# Substitutions in a minibinder against a Nocardia CGNR zinc finger protein

The binder covered a largely charged surface on the zinc finger CGNR domain-containing protein from Nocardia: the acidic face of one helix, and neighbouring loops carrying more carboxylates, several arginines and a phenylalanine. All structures and outcomes here were computed, with no affinity measurements behind them.

Target sequence: MCQTITGGVMPGSKIERISLALVATIGGRFTDTPVERLPDPGALRDWLARYGLDVAGCSDADLSAARELREAVYDLVEAAATGRPPRSAALATVDTAANQCDIPRKLVWDERTGFHLSHGRFSTDQALTSIARDAVDLVTGPERDRLHQCEAETCGTVFIAPAGGRPRRWCSSTTCGNRERVRAFRTRR

Starting binder, 67 residues: PTPEQRELRRMVNVVTYDYKRLGIDFDERAEDFRKHVKSQGMDVEFFDKLAKEAKKKAKKEEKEKKQ

The predicted pose of the binder on its target:
Amino acid sequence: MCQTITGGVMPGSKIERISLALVATIGGRFTDTPVERLPDPGALRDWLARYGLDVAGCSDADLSAARELREAVYDLVEAAATGRPPRSAALATVDTAANQCDIPRKLVWDERTGFHLSHGRFSTDQALTSIARDAVDLVTGPERDRLHQCEAETCGTVFIAPAGGRPRRWCSSTTCGNRERVRAFRTRR
Amino acid sequence: PTPEQRELRRMVNVVTYDYKRLGIDFDERAEDFRKHVKSQGMDVEFFDKLAKEAKKKAKKEEKEKKQ
């Protein structure tokens, strides 16, 4: 019997949503040579562990599924950010992944630390289900109206802009913002 | 470029990426965006120009990689 678990955001990530973090594993998406940050199953396992998802193992099939999910999630969040329709294949991919067995949740009480979740062993497929559900929650939830695509021409990153204050134009001021300021300076001449 | 022109270029970047990395036919994917551009009252002519230029560049790069 499959249990439903809402995906969480893990410590140490600049990106609060793991689904957007997965999308970010392609660097410079629209450059001539995008950077693949999940080049092999070991890299996928290490990436998942960074987000607190310690899986038993990652196969080549798991890597293929993770990359496929990444591209589908990208299409959904980009569609949400821009108001365009998503690809039907992307909807199908995320829907299929989100409707698999999620990571089991065990609620634990400890007298020193209070309530916390205890994670049992789980597969990479269950981790991907958790990430797919995070993507569904994002595009159907209140943060969807704050989705913004980085304005740097070659970046392609989608992020959640801060509520209130000045509009955030780039995924990173020190990277994409600086790159665009340098580009704009050069083109003025 | 105008905010609209930047958005149209971004759409073409998505089409190009989908073609090069996902194997989605360029013309089919471009048509999806073209319908969206038209539905939003955006400059379809400018979109077509950008898409044509991007398709030509992408086909040239594909040919050079096989050599």

In the starting model, the binder's first helix laid Asn13, Val14 and Tyr17 against target Phe30, while its Arg9 and Arg10 formed salt bridges with target Glu153 and Glu78, respectively. On the second helix, binder Arg29 paired with target Asp75, and binder Phe33 and His36 rested against target Arg84. Each trial was built on, and compared with, the best design so far, called the parent sequence.

## Trial 1: N13R

With N13R in the first helix, predicted affinity rose. Binder Asn13 had touched target Phe30 and hydrogen-bonded to the backbone of target Glu153. Arginine lay against both and formed a salt bridge with Glu153. That charge pair probably outweighed two lost hydrogen bonds, from binder Arg10 to target Gln149 and from binder Tyr17 to target Arg29. N13R was carried forward.

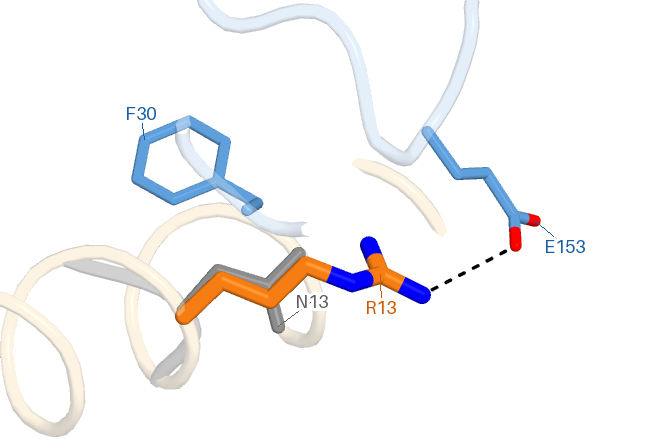
N13R beside target Phe30 and Glu153, with the old side chain in gray, the new one in orange and target residues in blue. Here and below, any dashes link polar atoms that lie close in one sampled model; the description keeps to bonds found in a majority of the models.

## Trial 2: R21K and R29K

Combining R21K and R29K made predicted affinity fall sharply. Binder Arg21, in the first helix, had contacted target Pro34, while binder Arg29 had bridged to target Asp75 and leaned on target Arg87. The variant could not be placed reliably on the target. Lysine keeps the charge but lacks arginine's flat guanidinium group, which may have mattered at either site. Neither substitution was kept.

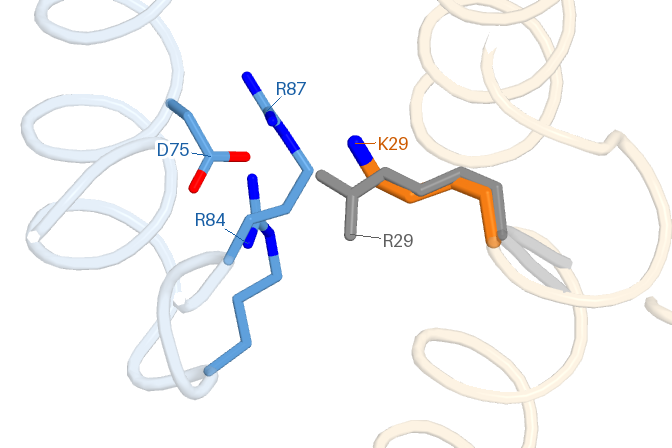
R29K, with the variant overlaid on the parent's pose, near target Asp75, Arg84 and Arg87.

## Trial 3: F33V

F33V, in the second helix, brought a large fall in predicted affinity. Binder Phe33 had reached target Arg84, whereas valine found no lasting contact. The two hydrogen bonds lost in trial 1 returned and binder His36 met target Pro85, but these gains did not compensate. A broad ring seemed to suit the target arginine better than a short, branched side chain, and Phe33 stayed.

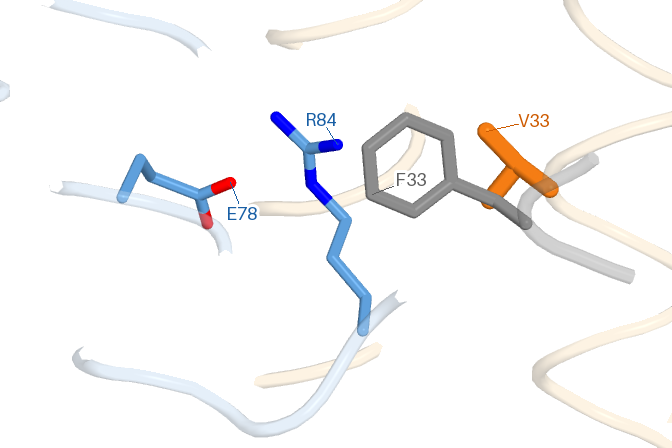
F33V with target Glu78 and Arg84.

## Trial 4: H36F

Predicted affinity fell steeply with H36F. Binder His36 had rested against target Arg84, but the variant had no dependable bound arrangement. Phenylalanine preserves a ring while removing its polar nitrogens, though without trustworthy new contacts the cause remained unclear. The parent sequence was retained.

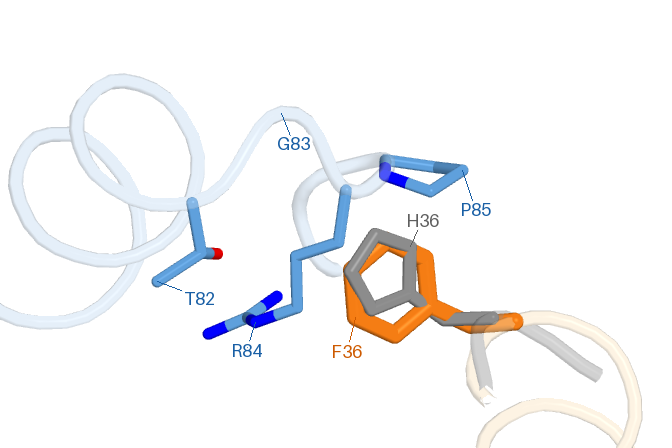
H36F, superimposed on the parent's pose, beside target Thr82, Gly83, Arg84 and Pro85.

## Trial 5: R13W

After R13W, predicted affinity fell far below that of the parent sequence. Binder Arg13 had supplied both packing against target Phe30 and a salt bridge to target Glu153; with tryptophan, the binder's placement became uncertain. A bulky, neutral indole cannot replace that charge pair, which plausibly explained the loss. Arg13 remained.

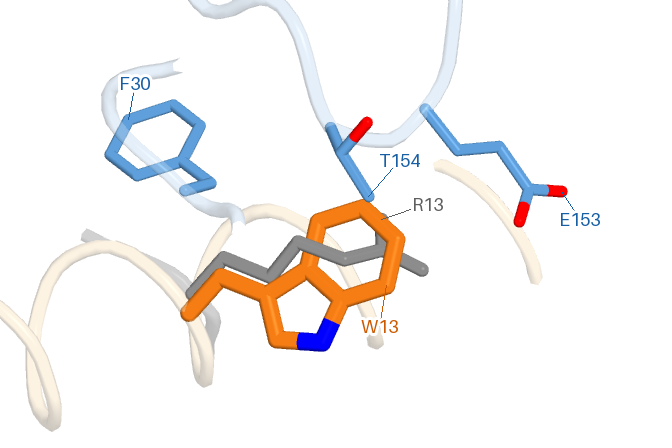
R13W among target Phe30, Glu153 and Thr154.

## Trial 6: R10T

The first-helix substitution R10T lowered predicted affinity. Binder Arg10 had lain against target Glu78 and Gln149, forming a salt bridge with the glutamate. Threonine only grazed Gln149. Although binder Tyr17 regained its hydrogen bond to target Arg29, the loss of reach and charge apparently cost more, and R10T was dropped.

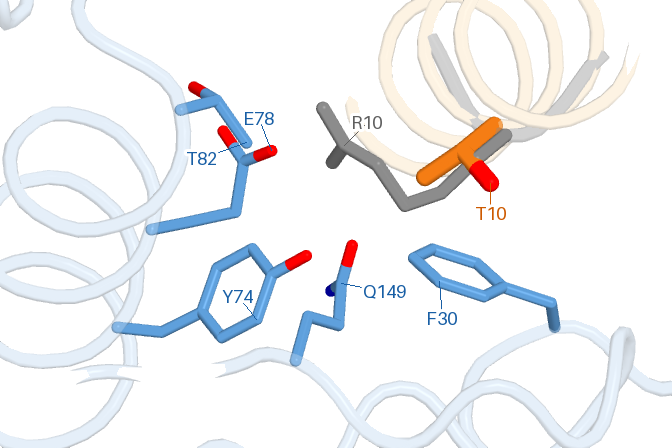
R10T with target Phe30, Tyr74, Glu78, Thr82 and Gln149.

## Trial 7: R21K

R21K was tried alone, and predicted affinity fell sharply. Lysine touched target Pro34 just as arginine had, while binder Arg10 exchanged its packing against target Gln149 for a hydrogen bond. These small shifts did not explain so large a loss. R21K could thus have accounted for the result of trial 2, leaving the effect of R29K unknown. The parent sequence kept Arg21.

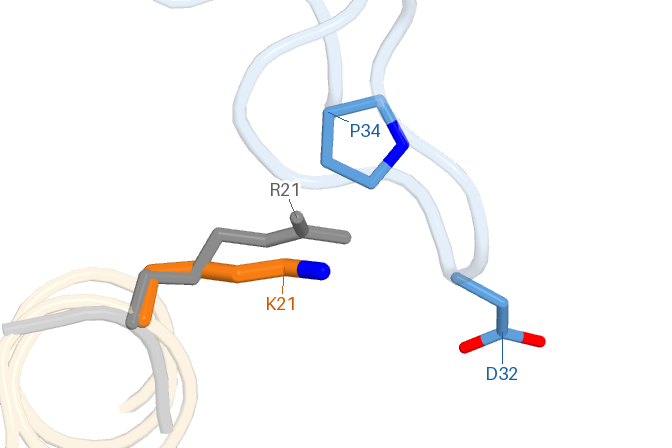
R21K near target Asp32 and Pro34.

## Trial 8: R10S

Predicted affinity fell with R10S. Serine hydrogen-bonded to target Gln149, and binder His36 picked up a contact with target Pro85, but the salt bridge to target Glu78 was gone. Together with R10T, this suggested that a short polar residue could not stand in for a long cation here. The substitution was discarded.

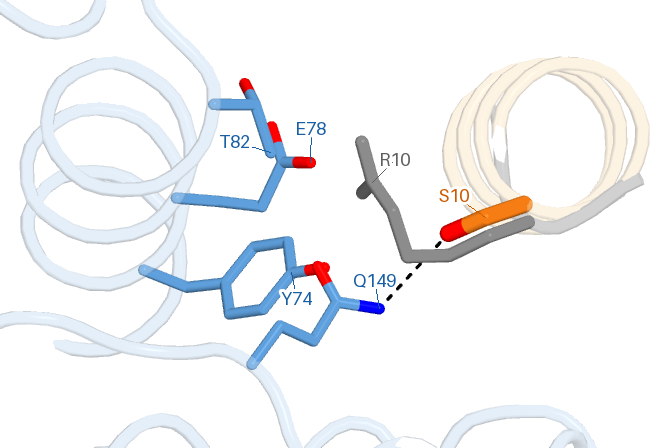
R10S with target Tyr74, Glu78, Thr82 and Gln149.

## Trial 9: P3R and V15I

P3R and V15I, both in the first helix, together raised predicted affinity. Neither position held a persistent target contact before or after, so the contacts offered no explanation. Extra positive charge might have suited the acidic surface, or isoleucine might have supported the helix better than valine, but the two effects were never separated. Both substitutions joined N13R in the parent sequence.

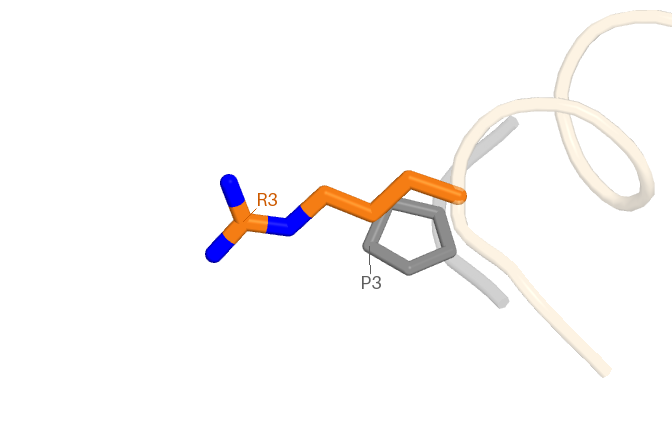
P3R, with no target residue near enough to be drawn.

## Trial 10: V14R

V14R produced a rise in predicted affinity. Binder Val14 had touched only target Phe30. Arginine kept that contact, reached target Tyr74 and formed salt bridges with target Asp75 and Glu78. Its long side chain apparently served both the aromatic residues and the acids, outweighing its closeness to the positive target Arg87.

Neighbouring contacts shifted too. Binder Arg10 left target Gln149 and hydrogen-bonded to the backbone of target Glu151, binder Arg9 settled against target Glu153, and binder Asp18 no longer sat near the like charge of target Asp75. Meanwhile, binder Tyr17 lost contact with target Phe30, and binder Arg3 came near target Arg169. V14R was carried forward.

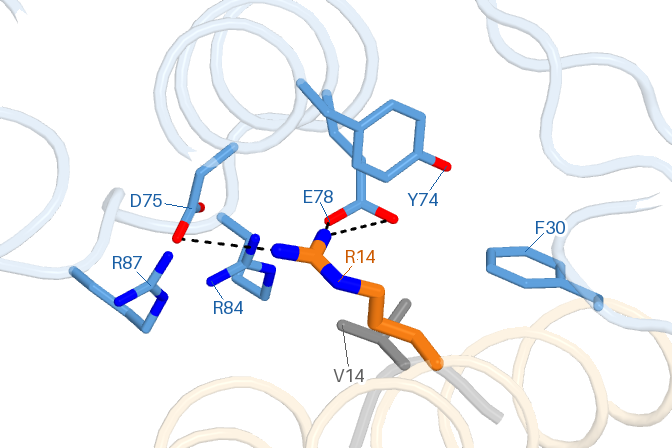
V14R with target Phe30, Tyr74, Asp75, Glu78, Arg84 and Arg87.

## Trial 11: Q5E and H36F

Pairing Q5E with H36F left predicted affinity about the same. Binder position 5, in the first helix, made no regular target contact as glutamine or glutamate. Binder Phe36 preserved histidine's contact with target Arg84 and added target Gly83, without evident benefit to the pair. Neither substitution was adopted.

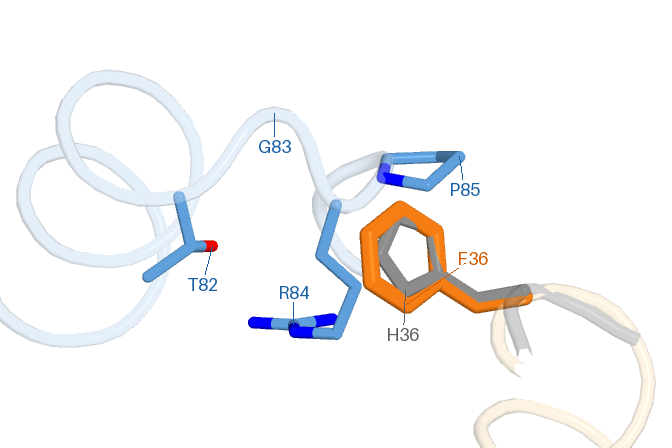
H36F beside target Thr82, Gly83, Arg84 and Pro85.

## Trial 12: H36F

With H36F alone, predicted affinity held roughly level. The new ring again touched target Gly83 as well as Arg84, so Q5E had probably not been masking a gain. The same substitution had been very costly in trial 4, before P3R, V15I and V14R; perhaps the binder was now anchored well enough to tolerate it. His36 stayed in the parent sequence.

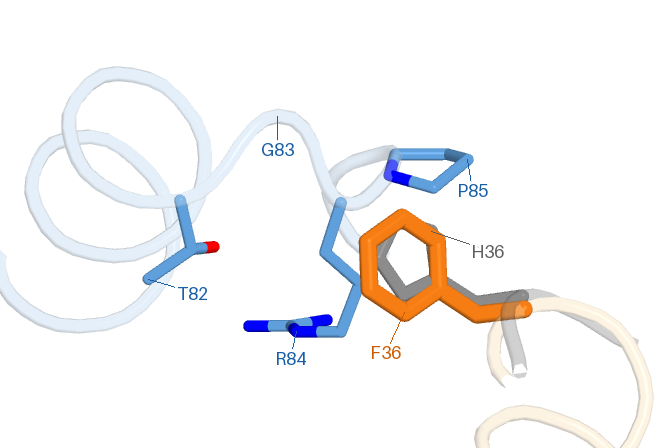
H36F and the target stretch from Thr82 to Pro85.

## Trial 13: P1Q

P1Q, at the binder's amino terminus, made little difference to predicted affinity. Proline had no sustained target contact, and glutamine only brushed target Arg183. So marginal a contact at a chain end probably contributed little, and it was not kept.

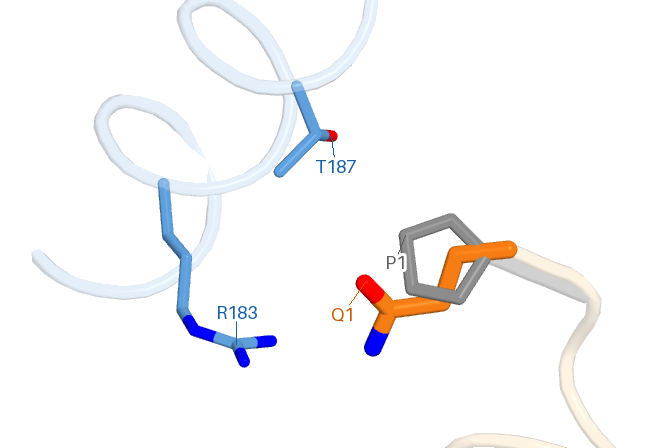
P1Q near target Arg183 and Thr187.

## Trial 14: D32E

Predicted affinity was essentially unchanged by D32E in the second helix. Binder Asp32 had made no stable contact, and the longer glutamate just skimmed target Arg87. The charges were complementary, but no salt bridge formed, which may explain the lack of effect. The parent sequence stood.

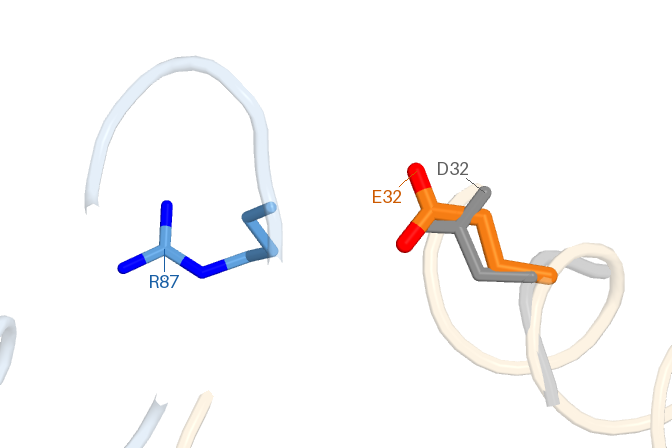
Binder D32E beside target Arg87.

## Trial 15: R10K

R10K left predicted affinity close to that of the parent sequence. Binder Arg10 had contacted target Glu151 and Glu153, with a hydrogen bond to the Glu151 backbone. Lysine instead lay against target Phe30, Gln149 and Glu153 and hydrogen-bonded to the backbone of target Cys150. Either long cation seemed able to find comparable partners here, and Arg10 was retained.

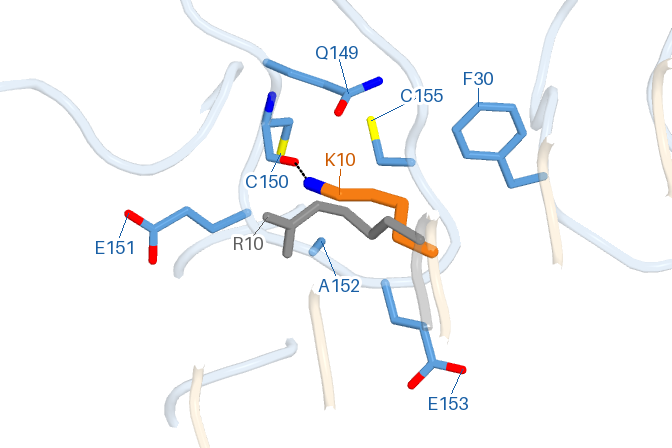
R10K with target Phe30, Gln149 through Glu153, and Cys155.

## Trial 16: R21K

When R21K was made in the current parent sequence, predicted affinity stayed about level. Both side chains contacted target Pro34, as they had in trial 7, so that contact could not explain the differing outcomes. As with H36F, the substitutions acquired in between may have made the interface more tolerant. R21K was not carried forward.

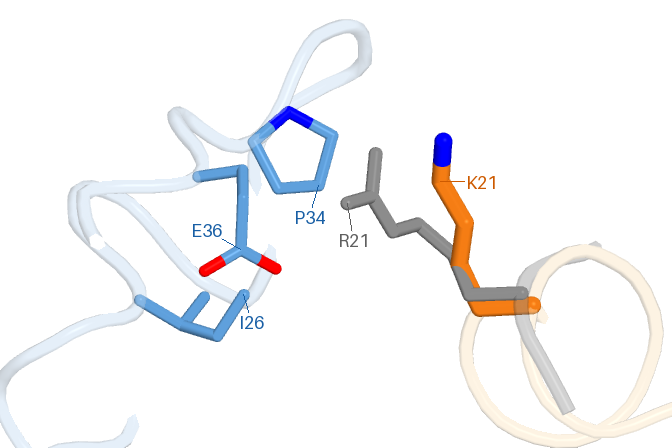
R21K with target Ile26, Pro34 and Glu36.

## The final design: P3R, N13R, V14R and V15I

The best design came from trial 10, and its predicted affinity was far above that of the starting binder.

Final sequence: PTREQRELRRMVRRITYDYKRLGIDFDERAEDFRKHVKSQGMDVEFFDKLAKEAKKKAKKEEKEKKQ

Its interface was modelled with confidence. Binder Arg13 also hydrogen-bonded to the backbone of target Phe30, and binder Arg3 formed a salt bridge with target Glu151 that had not been seen when P3R was introduced.

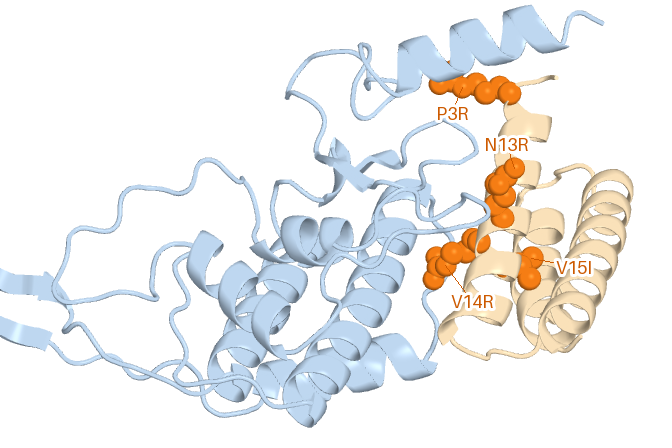
The final complex, with the target in pale blue, the binder in pale orange and side chains that differ from the start as orange spheres.

## What this target wants from a binder

The predictions favored long, positive side chains along the binder's first helix. The clearest cases were Arg13 and Arg14, which both lay against target Phe30 while reaching carboxylates: target Glu153 for the first, and target Asp75 and Glu78 for the second. Binder position 10 accepted arginine or lysine in the final design, whereas serine and threonine had lowered predicted affinity in an earlier one.

On the second helix, the models favored the ring of Phe33 against target Arg84. Binder Tyr17 hydrogen-bonded to target Arg29 and Glu71, and binder Arg29 and Lys57 paired with target Asp75 and Asp32, respectively, though none of these three positions was tested alone.

The predictions argued against tryptophan at binder position 13 and against short side chains at 10 and 33, and they did not reward glancing contacts at 1 or 32. Binder Arg21 and His36 remained the safer choices, because their replacements were tolerated only after P3R, V15I and V14R were in place.